User: The site on limonene-1,2-epoxide hydrolase from Actinomycetes mixes charged side chains with exposed hydrophobic ones. How can a 93-residue minibinder pair the charges while covering the oily surface?

The target is: MTPEQTVRAFLEHLSRAESEAALALLDADVEWRNTAMPTFRGERVRQMIGDMERRGVGFEVRWHHVAATGEPDNGTVLTDRTDVLRYSGWETSFRVRGTFTVQDGRITLWDDAFSWLELLGSGVAGLGKMLTSR

The starting binder is: DDDDDDDAKKAIKKLLRKLIKALVPIIKALAKKYGIKVVVVVDDDDDDELRLEWDIDDDGDDDDEEREDARWLIRILIMVLFGAAEILKKLNQ

Predicted complex (target, then binder):
């Protein structure tokens, strides 16, 4: 798989609740960075992804643009996407700019940049929709 | 126009500060109840900047489901705390 194919497969596995398949695409020492948060690394990343599936947290990715540079096995992938997080009828939707590095077919960096105001604000709106759609 | 925007920003900042101040003791109480080591430091200057330091020290997985549930909830609350602080930081720019 190309670096772009690897990143697309990773997030799409997460969106299908296929955590083992997604985790197989991560390097053992992967870094997961999220705006304004400390970096998660390695086993902690694997635990968090597994916990999301076990707790029933849903994920959806909506692709806008993806670009990649580098070699067939080693590259950087720039993504522009909308992510949706769901839990028990509640949801939040927000725009994400994510930079990934891929080495030897495995993700070594997952660096997401997004607006916390959009994430939490959309989440409040999602509560309103959930309460009024019944 | 600018006055209406300033009033809305002030109201949101006030709400976010209240949320942050309410979350910290909740996180600490949960951690204490279940024997989970948590470091949460909120540096509330008299300006509009908050600094957060946190660490959750667990000894890995164990068989206690209630303790694991508490650890998961604490992580969620800490993420909300970081998100609220980041929004407050951006509103102060």
């Amino acid at each position: 798989m190309t670096p772009e194919q690897t990143v697309r497969a990773f997030l799409e596995h997460l969106s299908r609740a296929e955590s083992e398949a997604a985790l197989a695409l991560l390097d053992a020492d992967v870094e997961w960075r999220n705006t304004a948060m400390p970096t998660f690394r390695g086993e902690r990343v694997r635990q968090m992804i597994g916990d999301m599936e076990r707790r029933g947290v849903g994920f959806e990715v909506r692709w806008h643009h993806v670009a990649a540079t580098g070699e067939p096995d080693n590259g950087t992938v720039l993504t522009d996407r909308t992510d949706v997080l769901r839990y028990s009828g509640w949801e939040t939707s927000f725009r994400v700019r994510g930079t990934f590095t891929v080495q030897d077919g495995r993700i070594t960096l997952w660096d997401d940049a997004f607006s916390w105001l959009e994430l939490l604000g959309s989440g409040v709106a999602g509560l309103g929709k959930m309460l009024t759609s019944r | 126009d600018d006055d209406d925007d300033d009033d809305a920003k002030k109201a949101i900042k006030k709400l976010l500060r209240k949320l942050i101040k309410a979350l910290v003791p909740i996180i600490k109480a949960l951690a204490k109840k279940y024997g989970i080591k948590v470091v949460v430091v909120v540096d509330d200057d008299d300006d509009d900047e908050l600094r957060l330091e946190w660490d959750i020290d667990d000894d890995g997985d164990d068989d206690d489901e209630e303790r694991e549930d508490a650890r998961w909830l604490i992580r969620i609350l800490i993420m909300v705390l970081f998100g609220a602080a980041e929004i407050l930081k951006k509103l102060n720019q």

Reply: It begins mainly with its second helix. Binder E68, D69 and R75 form salt bridges with target R54, R55 and D51, respectively, with binder W72 nestled among them. Farther along, binder M79, F82, E86 and I87 cover a patch that includes target M37 and W116. Every structure and outcome here is a computed prediction, with no laboratory measurement behind it. Each trial changes binder positions in the template, the best design so far, and is judged against it.

User: What comes of trial 1, E to D at position 68 and M to F at position 79?

Reply: This is a better predicted binder and becomes the template. The shorter D68 keeps the salt bridge to target R54 and the backbone hydrogen bond to R55, and adds a salt bridge to R55. Where methionine meets only target M37, F79 also reaches W116 and L119, plausibly because a broad ring suits that hydrophobic surface. Binder W72 gains a hydrogen bond to target Y87, and binder R75 no longer sits near the like charge of target R44. Either change could be responsible.

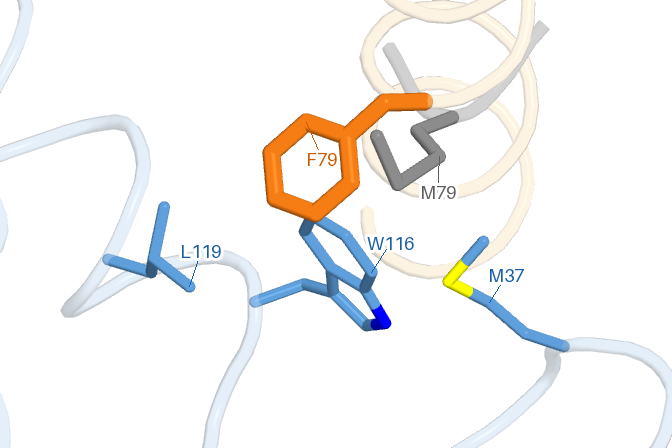
M to F at position 79, with the old side chain gray, the new one orange, and target M37, W116 and L119 blue. Here and below, any dashes link polar atoms that lie close in one sampled model; some don't hold up in repeat predictions, and the text doesn't count them.

User: Trial 2 has E to D at position 86 and I to R at position 87. How does it fare?

Reply: It is a far poorer predicted binder. In the template, E86 rests against target A36 and W116, and I87 against W116, L117 and L120. The variant has no reliable placement, so its contacts are unknown, but putting a charge among those leucines is a plausible cost.

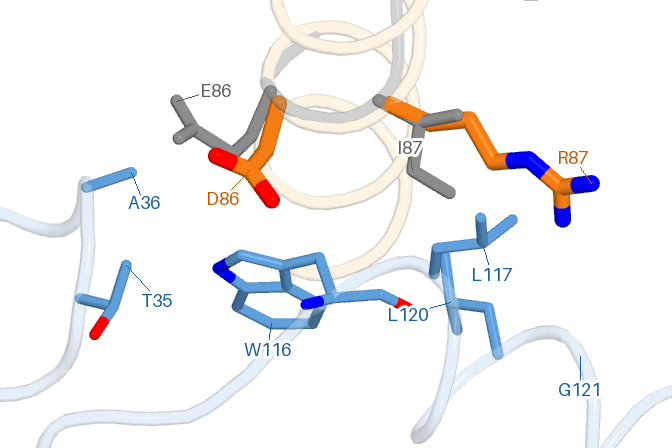
E to D at position 86 and I to R at position 87, overlaid on the template's pose near target A36, W116, L117 and L120.

User: And trial 3, G to N at position 83 with E to A at position 86?

Reply: The pair gives a much poorer predicted binder, with no dependable binding geometry. G83 only grazes target W116 and L120. Asparagine may crowd them, while alanine may give up the packing of E86.

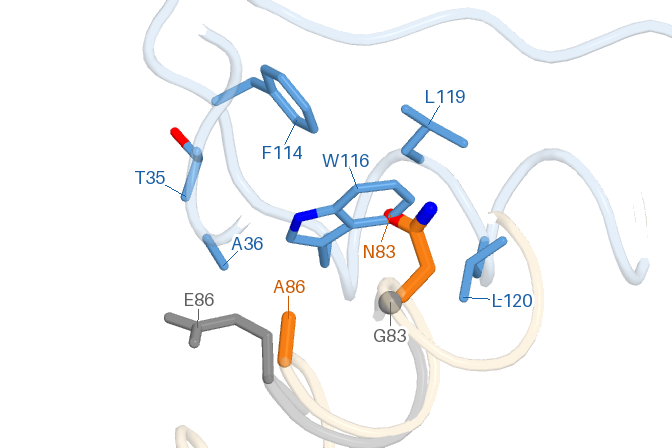
G to N at position 83 and E to A at position 86, overlaid on the template's pose near target A36, W116 and L120.

User: What about trial 4, G to A at position 83 and A to L at position 84?

Reply: This too is a far poorer predicted binder, and its position on the target is uncertain. Both original residues are small and lightly touch target L120. Added bulk, even hydrophobic bulk, might hold the helix off the surface.

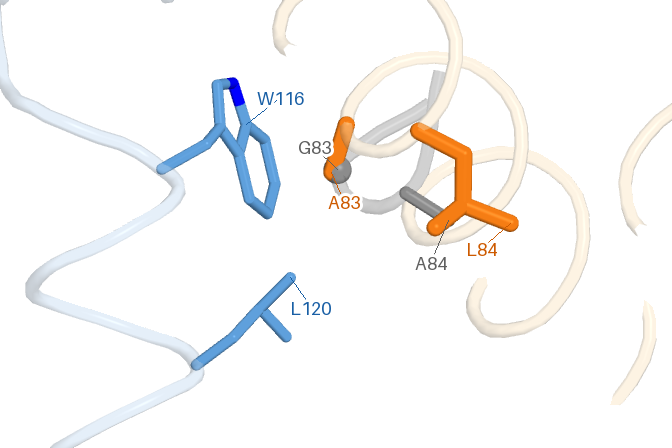
G to A at position 83 and A to L at position 84, with target W116 and L120.

User: Trial 5 combines D to E at position 68 with E to K at position 86. What happens?

Reply: The result is a much poorer predicted binder that cannot be placed reliably. D68 pairs with target R54 and R55, but the starting design docks with E68. Suspicion therefore leans toward the charge reversal beside target A36 and W116, though it is not isolated.

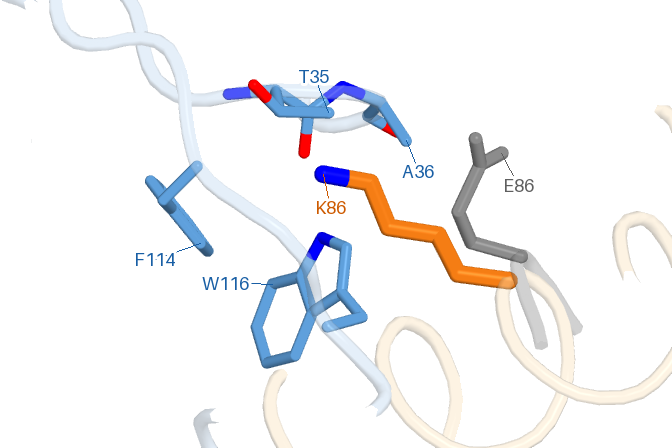
E to K at position 86, overlaid on the template's pose near target A36 and W116.

User: And D to E at position 68 with D to P at position 69, in trial 6?

Reply: That makes a far poorer predicted binder, without a trustworthy pose. Proline cannot reproduce the salt bridge from D69 to target R55 and may distort the helix, while the neighboring acid is altered too.

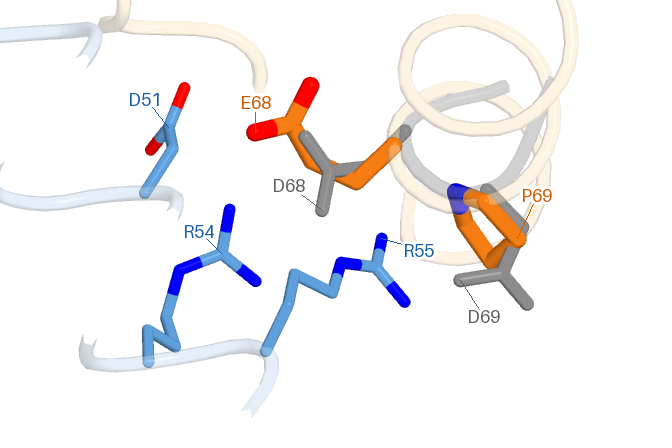
D to E at position 68 and D to P at position 69, overlaid on the template's pose near target D51, R54 and R55.

User: How does trial 7 go, with D to S at position 69 and E to M at position 86?

Reply: It yields a much poorer predicted binder with an unresolved interface. Serine lacks the charge that pairs with target R55, and methionine replaces the glutamate lying against target A36 and W116. Either loss might matter.

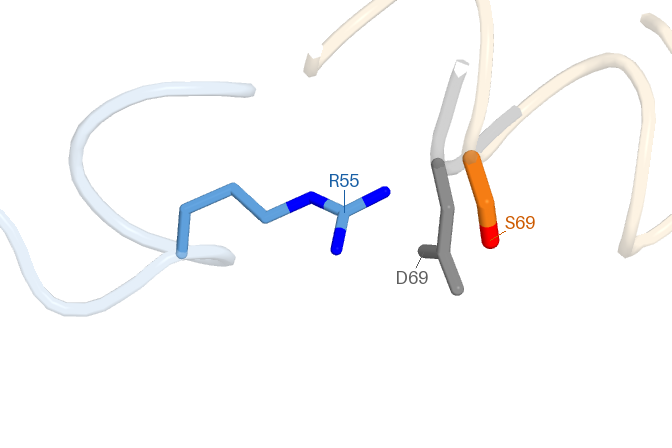
D to S at position 69, overlaid on the template's pose near target R55.

User: Trial 8 brings D to E at position 55 and E to F at position 86. What follows?

Reply: A far poorer predicted binder follows, with no settled placement. Binder D55 lies in a loop and has no steady target contact, which points tentatively to position 86. A ring might seem to suit target W116, so the contacts do not explain this result.

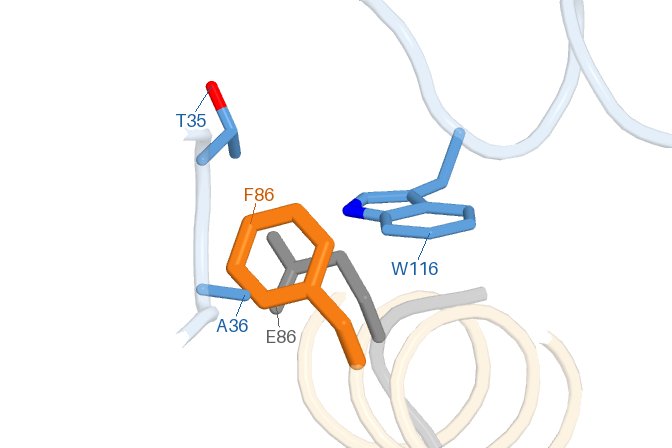
E to F at position 86, with target T35, A36 and W116.

User: What of trial 9, I to W at position 56 and F to H at position 82?

Reply: It is a comparable predicted binder, and the template stays. Loop residue I56 has no steady partner, whereas W56 lies against target R44 and Q47. H82 keeps the phenylalanine's contact with target M37 but loses P38. A gain and a loss may cancel, or both may matter little.

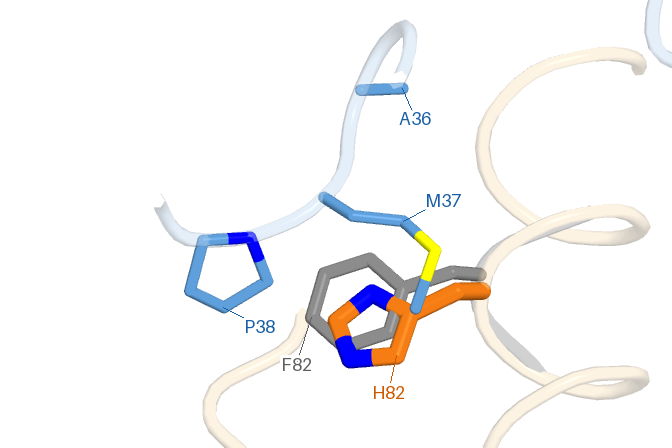
F to H at position 82, with target A36, M37 and P38.

User: Trial 10 is F to N at position 79. What does that do?

Reply: This change alone makes a far poorer predicted binder, with no reliable pose. F79 spans target M37, W116 and L119, and a small polar amide probably cannot cover that greasy surface.

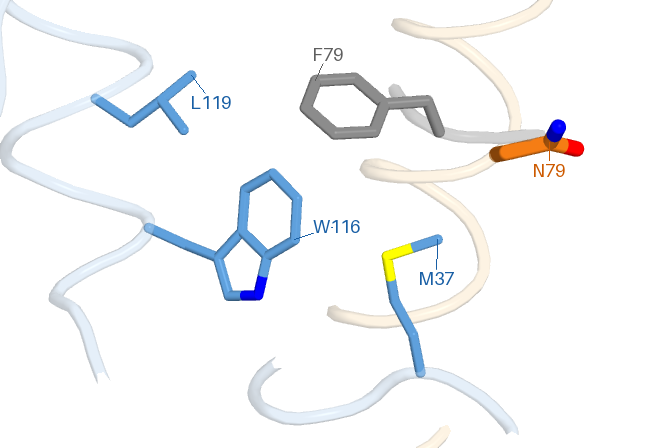
F to N at position 79, with target M37, W116 and L119.

User: And trial 11, D to E at position 69 with E to R at position 86?

Reply: The variant is a much poorer predicted binder whose docking is uncertain. Glutamate keeps the charge facing target R55 but alters its reach, while arginine reverses the charge beside target A36 and W116. Their effects cannot be separated.

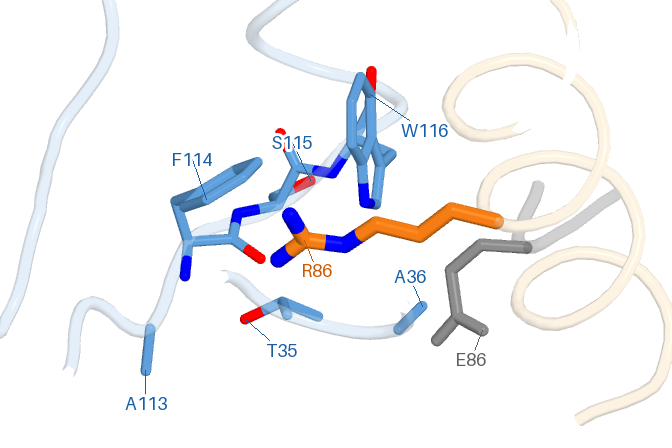
E to R at position 86, overlaid on the template's pose near target A36, F114 and W116.

User: In trial 12, how do I to F at position 56 and E to Y at position 86 fare?

Reply: They give a poorer predicted binder. F56 just brushes target R44. Y86 retains target A36 and W116 and adds T35, but binder I87 loses its packing against target L120. That hydrophobic loss may outweigh the new contacts.

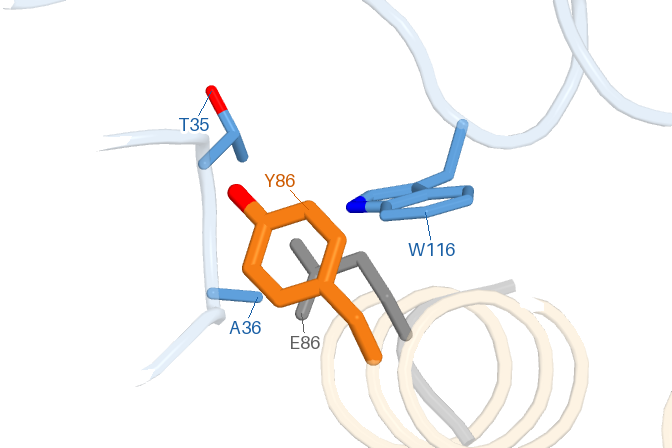
E to Y at position 86, with target T35, A36 and W116.

User: What about trial 13, D to S at position 58 and W to D at position 72?

Reply: This is a far poorer predicted binder, lacking any dependable placement. Loop residue D58 only skims target Q47, whereas W72 lies against target D51, M52, R55, V57 and Y87 and hydrogen-bonds to that tyrosine. Trading the large ring for a small acid seems the likelier cause.

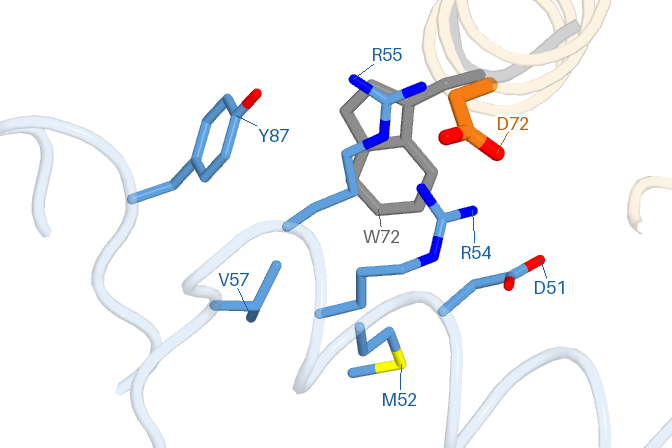
W to D at position 72, overlaid on the template's pose near target D51, M52, R55, V57 and Y87.

User: Trial 14 pairs D to E at position 68 with F to W at position 82. What is the outcome?

Reply: It is a much poorer predicted binder, and no clear pose emerges. Tryptophan may be too bulky where F82 meets target M37 and P38, and E68 may forfeit the salt bridge to target R55.

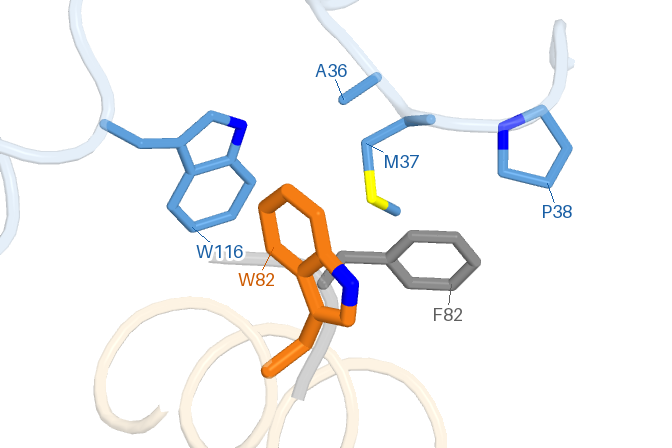
F to W at position 82, with target A36, M37, P38 and W116.

User: And trial 15, F to T at position 82?

Reply: Threonine gives a better predicted binder, which becomes the template. T82 meets target A36 and W116 instead of M37 and P38, and binder F79 also loses target M37. Contacts alone do not explain the gain. A smaller side chain may let the helix settle more comfortably, which would be compatible with the histidine and tryptophan variants, though both carry a second change.

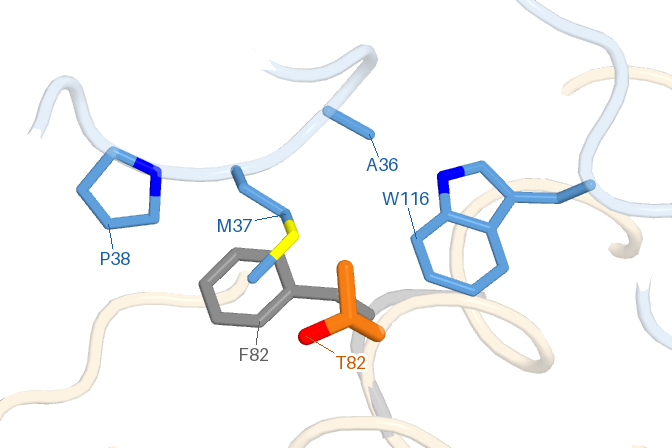
F to T at position 82, with target A36, M37, P38 and W116.

User: What happens in trial 16, with W to D at position 72 and F to M at position 79?

Reply: The design is a far poorer predicted binder and cannot be positioned with confidence. It gives up one ring against target M52, R55, V57 and Y87, and another against target W116 and L119. Since the starting design docks with M79, losing W72 is probably the heavier cost.

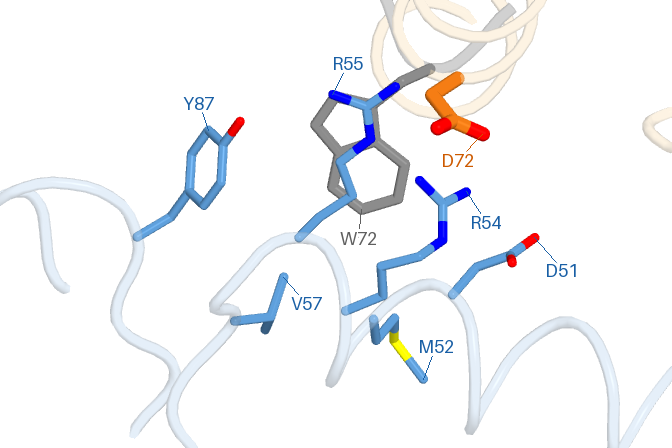
W to D at position 72, overlaid on the template's pose near target M52, R55, V57 and Y87.

User: How about trial 17, D to V at position 58 and A to V at position 84?

Reply: Together they make a better predicted binder, and both enter the template. D58 has no steady contact at this stage, while V58 grazes target R44 and Q47. V84, like alanine, only brushes target L120, and binder T82 loses target W116. These small shifts neither explain the gain nor show which change brings it.

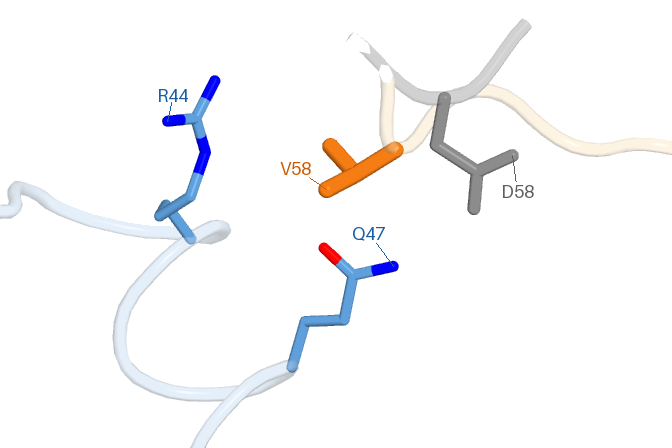
D to V at position 58, with target R44 and Q47.

User: What does trial 18, G to N at position 83, give?

Reply: It gives a much poorer predicted binder with no reliable placement. Glycine makes only faint contact with target W116 and L120, yet replacing it with asparagine is enough to undo the predicted fit. Its value probably lies in leaving room for those residues.

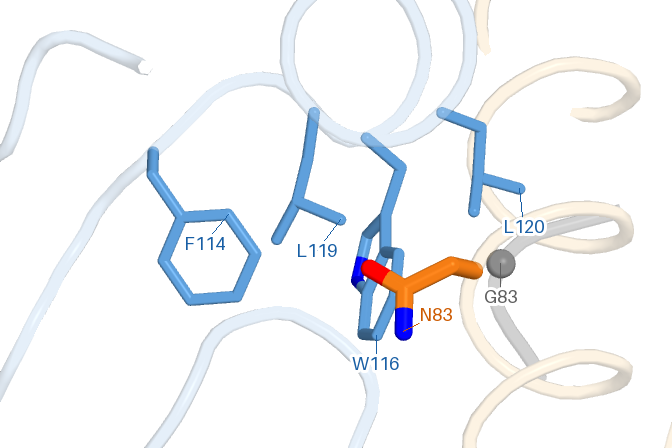
G to N at position 83, overlaid on the template's pose near target F114, W116, L119 and L120.

User: Which design is best overall, and what does this target want?

Reply: The trial 17 design, carrying V58, D68, F79, T82 and V84, is a far better predicted binder than the start and has a confidently modelled interface.

Its sequence is: DDDDDDDAKKAIKKLLRKLIKALVPIIKALAKKYGIKVVVVVDDDDDDELRLEWDIDVDGDDDDEERDDARWLIRILIFVLTGVAEILKKLNQ

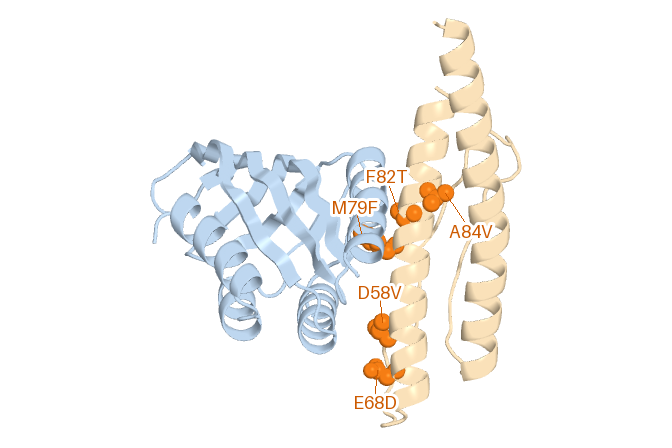
The whole final complex, with the target pale blue, the binder pale orange, and side chains that differ from the start as orange spheres.

At the charged end of the site, the predictions favor short acids at binder positions 68 and 69 facing target R54 and R55, with binder R75 opposite target D51. They favor aromatic anchors along the helix: W72 against target M52, R55, V57 and Y87, and F79 against target W116 and L119. Binder W54 and I76 add packing but are untested.

At the hydrophobic end, they favor compact T82 beside target A36, glycine at position 83, and nonpolar I87 against target W116, L117 and L120. Binder E86 also seems worth keeping: every variant replacing it is a poorer predicted binder, though each has a second change. The predictions argue against small polar or charged replacements for the hydrophobic anchors, disturbing the paired acids, and adding bulk at position 83.